Side-chain edits in a minibinder against Holliday junction resolvase

The target was a Holliday junction resolvase, an enzyme that cuts four-way DNA junctions. Its site combined an exposed strand, a neighbouring helical surface rich in nonpolar side chains, and the surrounding loops.

Target sequence: MGAVRMTHKGKFKDKNAQRYLAYKSAIQWQLKQQLKGHKLFTGPVHVEIWFNMPIPASWSGKKKAEAVGTRHCKKPDIDNLTKGLFDSLNQLIWTDDNQVASMTVYKVYAESPGIEVLVKEVAA

Starting minibinder, 63 residues: QNSDIQYKGFRSIELPDGRAVVEIIYEDSNGRERRTSKTFDRPPRSPFEFFAMFLEVLLLAAQ

The predicted pose of the binder on its target:
């Protein structure tokens, strides 16, 4: 699984949840101070997302090779992955999730597991 | 330092040895597409860890 995990219900009552919110705020402040020329997308965007899922190690070499790029139809669910990703990207690349006017999301087997995200500003 | 960058995306890649590469894709002030990355000891285990790793690479790209 790539860079993002599911959020946890009830985490705000947990010391780890408090640390997360405080750390996120501190990082956002530091980003604003150090990246004055940095532009967040402020208008509508289209987002293309690839969840590159690991190929099971137990599969034969032939089966692994045939699987690359094919659709991944097992857990985790693509909607849960997308929600977790958006929780992480808010205020790093765009100012608000509501700016995502359209998106394309793929969940596929890949030799190099991970996540790819491309963002393009679109006309309103 | 490149202070006028436009972020275009990122990649997060899990290496076979358990490390992770986080790469930021951006457009520099000359309009050229650039990529900056850093290798971390492991993939992030939470949104918090991802946020921290992502920001580290962003700050590198801004230097």

All structures and binding outcomes described here came from computation, with no experimental measurement behind them.

In the starting design, the binder's first strand paired with the target through backbone hydrogen bonds, from binder K8, F10, S12 and E14 to target V119, V117, I115 and P113, respectively. The binder's helix laid F48, F50, F51, F54 and L55 against the helical surface. Each mutant was made from the incumbent, the best design so far, and compared with it.

The double mutant F10K/F48Y was a poorer predicted binder than the start. Binder F10 had nestled among target L85, L89, I115 and V117, while F48 had rested on target Y20 and Y23. The mutant could not be placed reliably, so its contacts were unknown. Burying a charged lysine among nonpolar groups was a plausible cost, but the two edits could not be judged separately. Neither was kept.

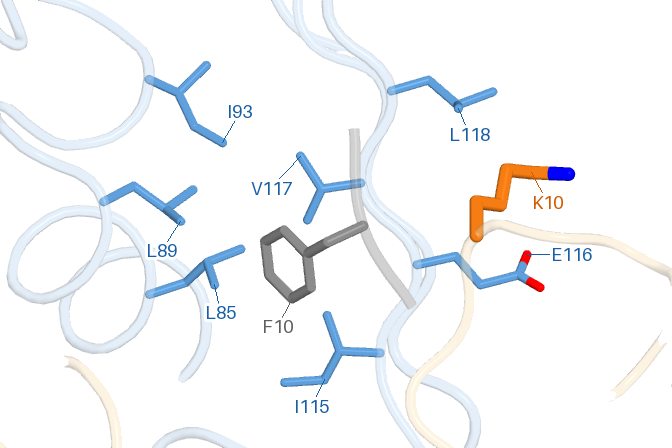
F10K is overlaid on the earlier pose, with the old side chain gray, the new one orange and target residues, including L85, L89, I115 and V117, blue. In every panel, a dashed line is a polar contact in that particular model; the text goes by what most predictions agree on, which may be fewer bonds.

F10V alone also gave a poorer predicted binder, again without a trustworthy pose, and the start remained the incumbent. Valine is nonpolar, but it is short and branches next to the backbone. It may have lacked the reach to fill the space that phenylalanine had occupied.

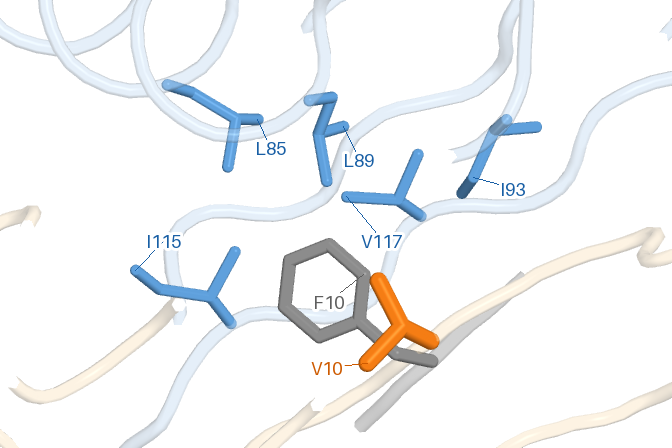
F10V is shown with target L85, L89, I115 and V117.

With F48L/L55N, predicted binding was about the same, and the edits were dropped. Binder L48 touched target Y20 and Y23 as phenylalanine had. N55 kept the contact with target I27 but lost L31, while binder D4 and Q6 picked up target G37 and K39. Neither original side chain seemed essential, although opposing effects could have cancelled.

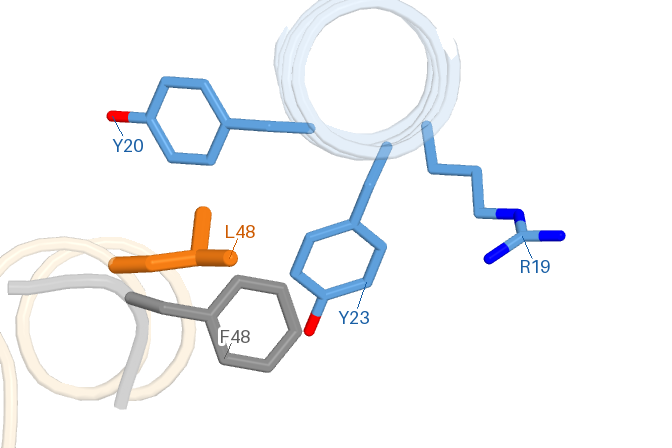
F48L is shown beside target R19, Y20 and Y23.

Y7F/S12L, both on the first strand, was a far better predicted binder and became the incumbent. Without its hydroxyl, the ring at binder position 7 moved from target H38 to the nonpolar I93. L12 retained serine's backbone hydrogen bond to target I115 and added packing against A3. Both edits plausibly buried more nonpolar surface, but this mutant could not divide the credit between them.

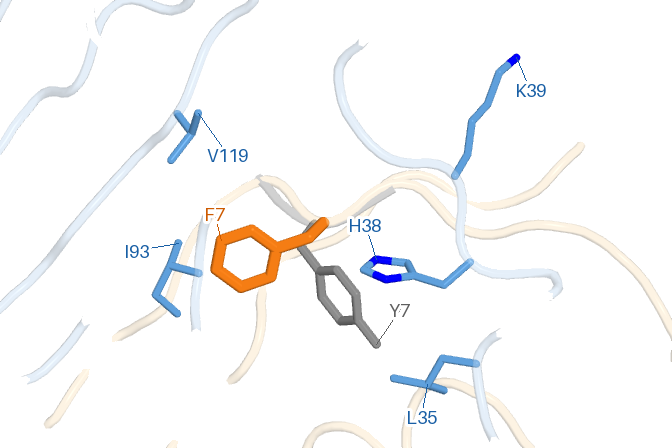
Y7F is shown with target L35, H38, I93 and V119.

R11A made a poorer predicted binder and was discarded. From the binder's strand, arginine had lain against target E116 and formed a salt bridge with it, whereas alanine only grazed target I115 and E116. The missing charge pair was the likely cause, though binder I5 and Q6 also lost hydrogen bonds to target K39.

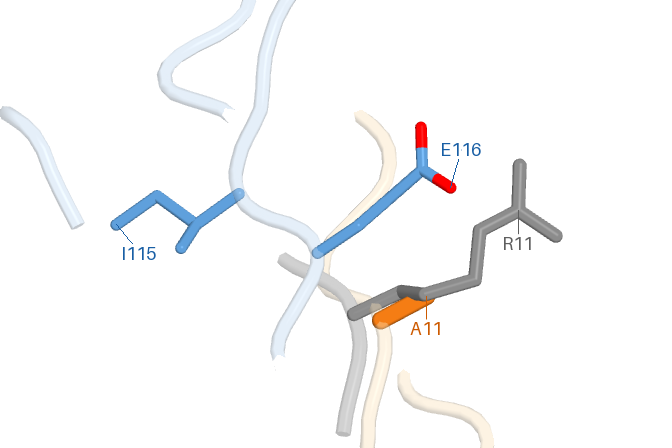
R11A is shown next to target I115 and E116.

I13V left predicted binding essentially unchanged, so isoleucine stayed. Both side chains merely brushed target S112 and P113, and removing a carbon from this strand position apparently took little from the interface.

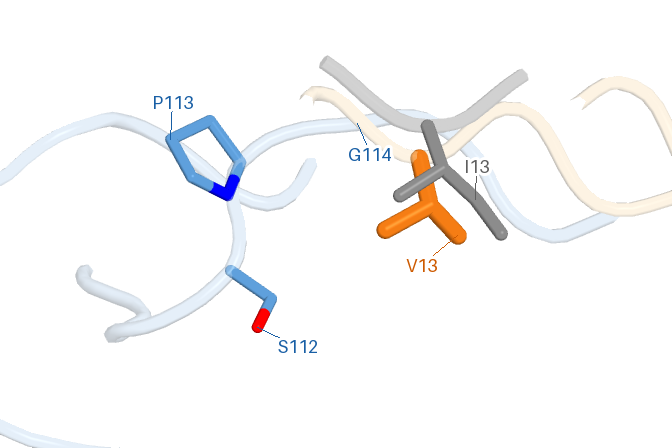
I13V is shown near target S112, P113 and G114.

The L12G mutant was a far poorer predicted binder, and leucine was retained. Glycine still made the backbone hydrogen bond to target I115, but the packing on target A3 vanished. This suggested that the side chain mattered beyond the strand pairing. Glycine's flexibility may also have weakened the strand, so the result did not reveal how much leucine had gained over serine.

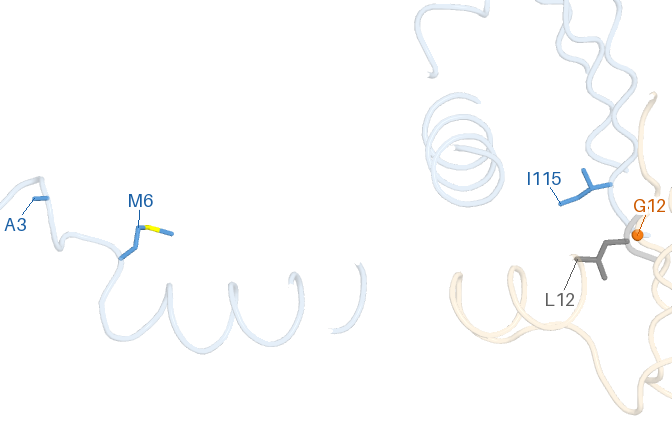
L12G is shown with target A3, M6 and I115.

F50A, in the helix, produced a poorer predicted binder and was set aside. In the incumbent, the ring had leaned on target M6. Alanine made no lasting contact with the target, and binder L55 also lost target L31. New contacts from binder A52 and L59 apparently did not make up for removing a large nonpolar group.

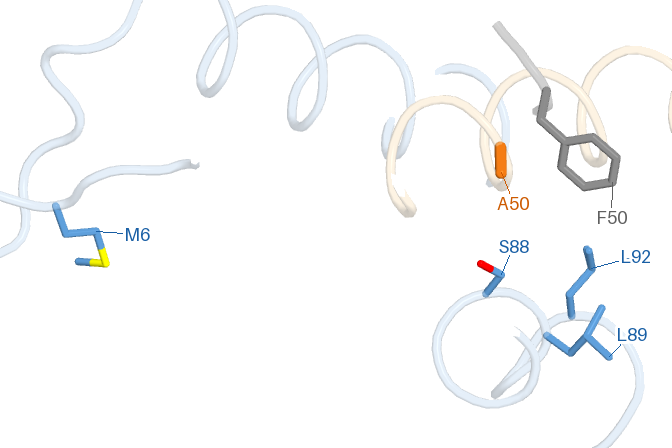
F50A is shown with target M6, S88, L89 and L92.

E14S was a far poorer predicted binder, so glutamate stayed. Binder E14 had packed against target P113 and shared a backbone hydrogen bond with it. Serine bonded to the backbone of target I115 instead, and the binder adopted a different pose. Glutamate may have helped hold the strands in alignment, although the contacts gave no evidence that its charge was responsible.

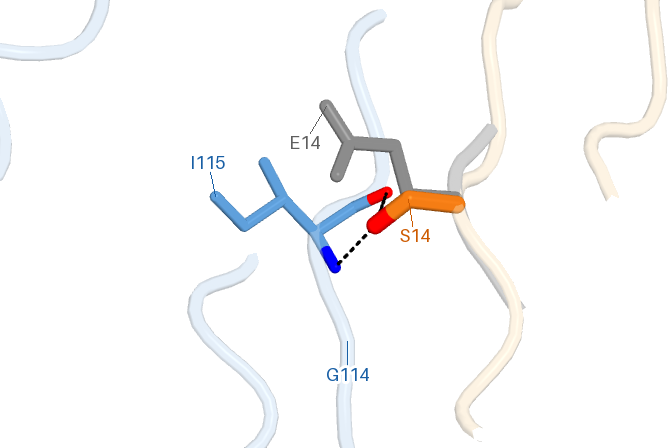
E14S is shown near target G114 and I115, with the old binder overlaid on the new pose.

F51R yielded a better predicted binder and was carried forward. Phenylalanine at this helix position had touched target Y20, S88 and L92. Arginine kept the latter two, reached target I27, and donated hydrogen bonds to the target backbone at D87, S88 and N90. Carbonyl oxygens near the end of a helix often lack partners, so a side chain with a nonpolar stem and a positive tip probably suited this spot.

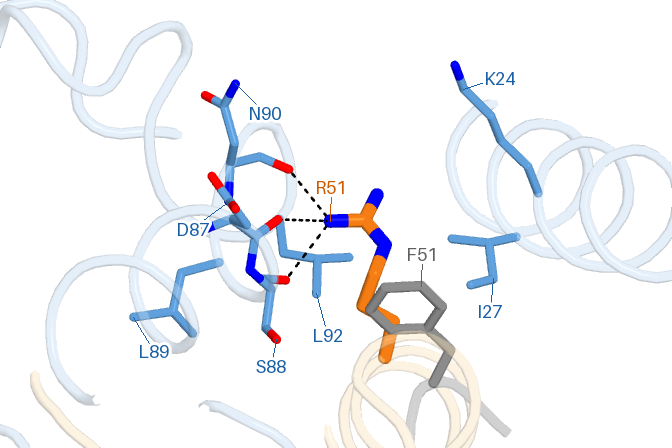
F51R is shown with target I27, D87, S88, N90 and L92.

The loop mutant I5V was about level with the new incumbent as a predicted binder and was not adopted. Isoleucine had packed against target H38, with backbone hydrogen bonds to G37 and K39, while valine only skimmed that loop. The contacts did not explain why these losses cost so little.

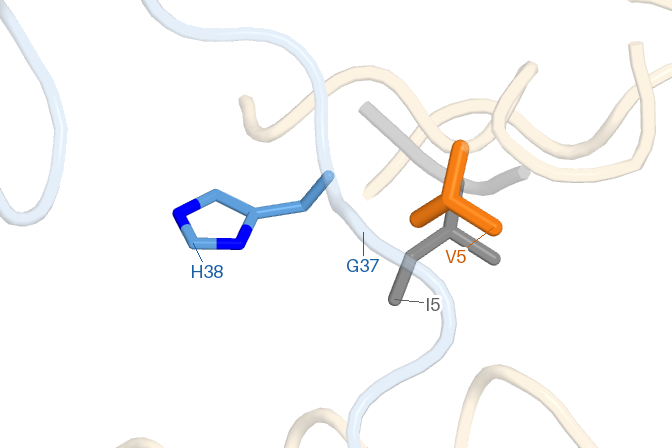
I5V is shown beside target G37 and H38.

R51K made little difference to predicted binding, and arginine remained. Lysine kept the packing on target S88 and the hydrogen bond to the D87 backbone, but gave up arginine's other contacts and lay against the like-charged target K24. Binder E56 gained a hydrogen bond to target Y23. A long, positive donor may have been sufficient at position 51.

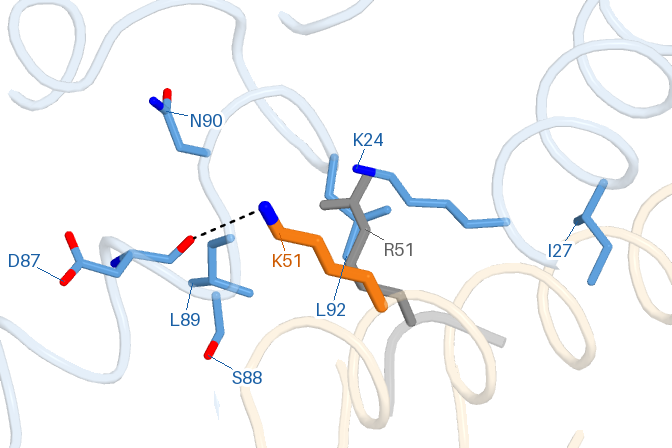
R51K is shown with target K24, D87, S88 and N90.

F10L was a better predicted binder and took over as the incumbent. Leucine preserved the packing and backbone hydrogen bond with target V117, yet lost the ring's contacts with L85, L89 and I115. Elsewhere, binder P47 gained packing on target G84 and a backbone hydrogen bond to S88, and binder D4 reached target G37. Leucine, longer than valine but less bulky than phenylalanine, may have filled the space while letting the helix settle more closely.

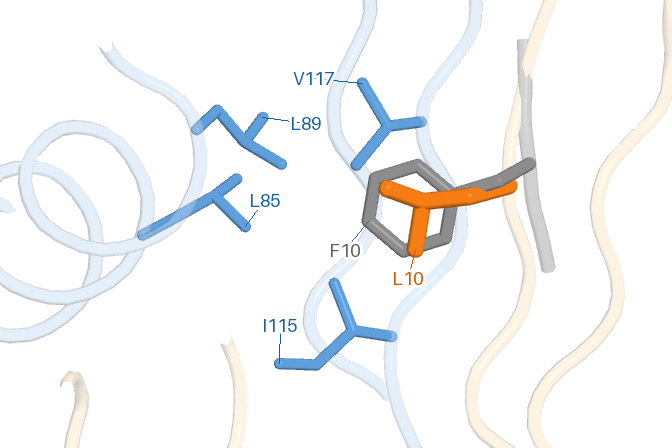
F10L is shown among target L85, L89, I115 and V117.

L55A gave a comparable predicted binder and was not kept. Leucine had spanned target I27, L31 and L92, whereas alanine reached only L31. Together with the earlier mutant containing L55N, this suggested that position 55 contributed less than its contacts implied.

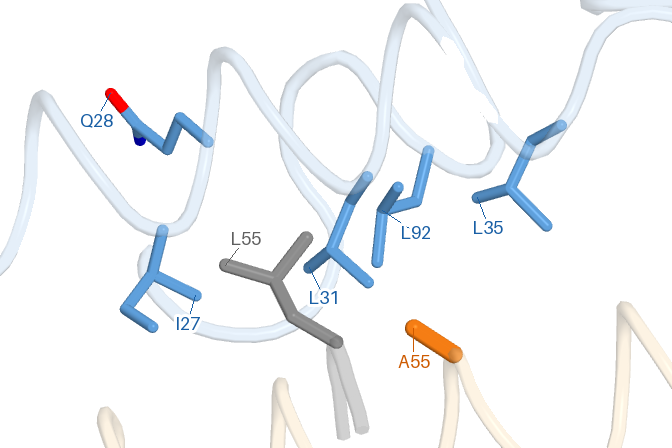
L55A is shown with target I27, L31, L35 and L92.

With F54I, the design was a better predicted binder, and the edit joined the incumbent. Phenylalanine had contacted target L89, L92 and I93, and isoleucine retained only L92, so local packing did not explain the gain. However, binder F7, P43 and P47 now met target F41, G2 and D87, respectively. A smaller side chain on the helix may have allowed a closer fit elsewhere.

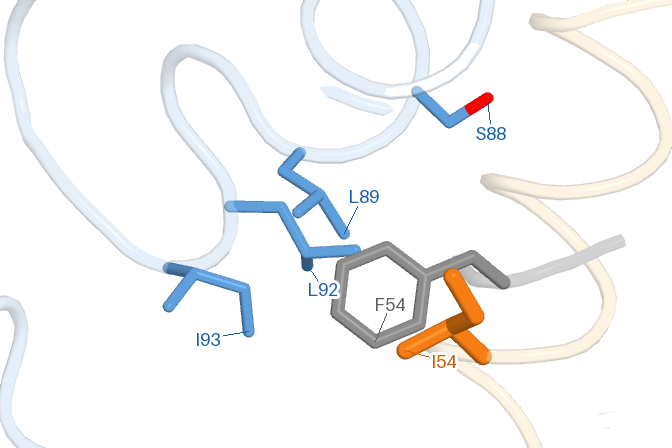
F54I is shown with target S88, L89, L92 and I93.

S3Y was neither a clearly better nor a poorer predicted binder, so serine stayed. In the binder's opening loop, serine had hardly reached target G37, and tyrosine made only glancing contact with G37, H38 and K39. The ring apparently found nowhere to bury itself.

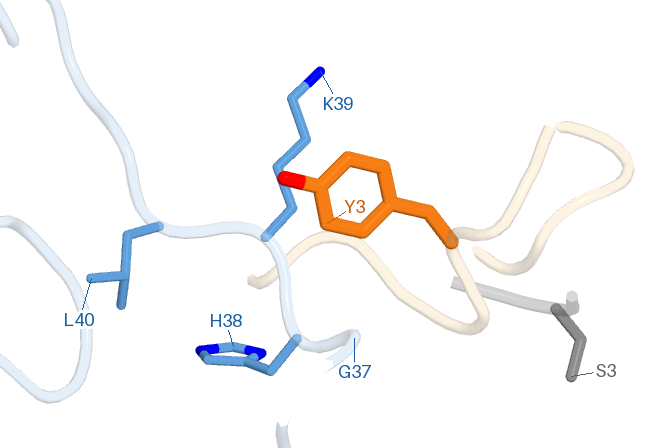
S3Y is shown near target G37, H38 and K39, with the old binder overlaid on the new pose.

Predicted binding held roughly steady with K8Y, which was not carried forward. Tyrosine kept the backbone hydrogen bond to target V119 and added packing on F41, but neighbouring binder F7 lost both of those target residues. Amid other small shifts, one ring may simply have taken over from the other.

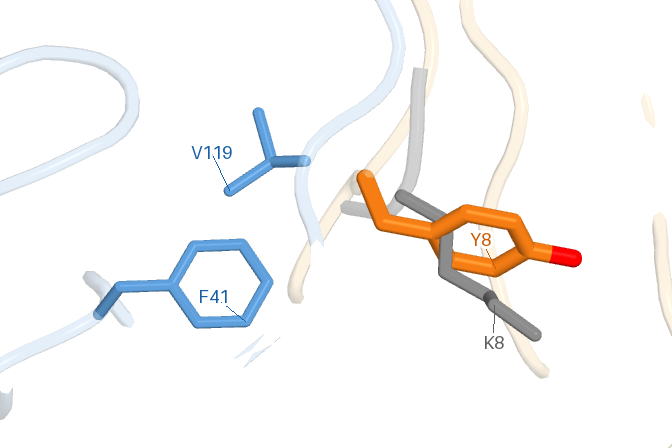
K8Y is shown beside target F41 and V119.

R51K, now in the design carrying L10 and I54, again gave a similar predicted binder, and the incumbent stood. Both side chains lay against target S88 and L92 and hydrogen-bonded to the N90 backbone. Only arginine also bonded to the backbone of target Q91, which seemed to add little.

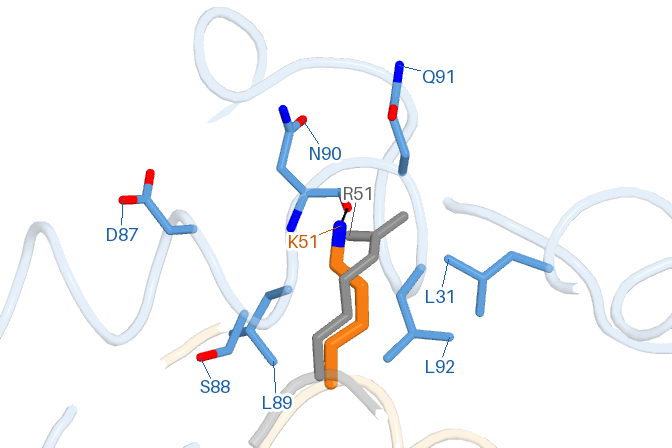
R51K is shown with target S88, N90, Q91 and L92.

The best design overall carried Y7F/F10L/S12L/F51R/F54I and was a far better predicted binder than the start, with a confidently modelled interface.

Final sequence: QNSDIQFKGLRLIELPDGRAVVEIIYEDSNGRERRTSKTFDRPPRSPFEFRAMILEVLLLAAQ

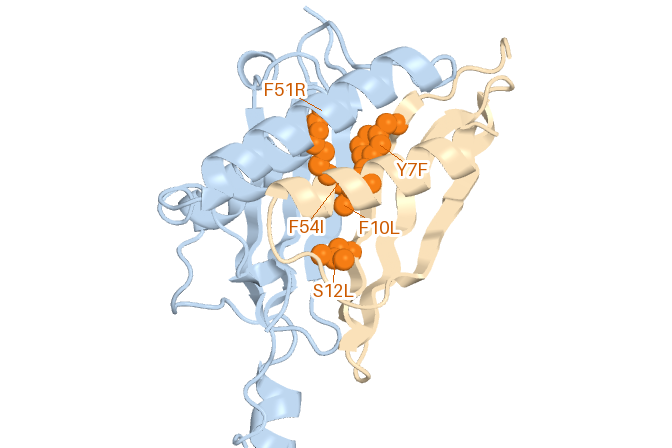
The whole final complex is shown with the target pale blue, the binder pale orange and the side chains that differ from the start as orange spheres.

Against this target, the predictions favored a binder strand paired with the target backbone from P113 to V119 and supported by nonpolar side chains. Leucine was preferred at binder position 10, against target V117, and at position 12, against target A3 and I115. Phenylalanine at position 7 fitted beside target F41 and I93, though that edit was never tested alone. The predictions also favored keeping binder R11 opposite target E116 and binder E14 beside target P113.

On the binder's helix, they favored a large nonpolar group at position 50, near target M6, and isoleucine over phenylalanine at 54. Position 51 was best served by arginine or lysine, donating hydrogen bonds to the target backbone around D87 to Q91. Binder positions 3, 5, 8, 13 and 55 tolerated the edits tried. The changes to avoid were valine and probably lysine at 10, alanine at 11 or 50, glycine at 12 and serine at 14. Bulk alone was a poor guide, since predicted binding improved when phenylalanine gave way to a medium-sized nonpolar side chain at 10 or 54.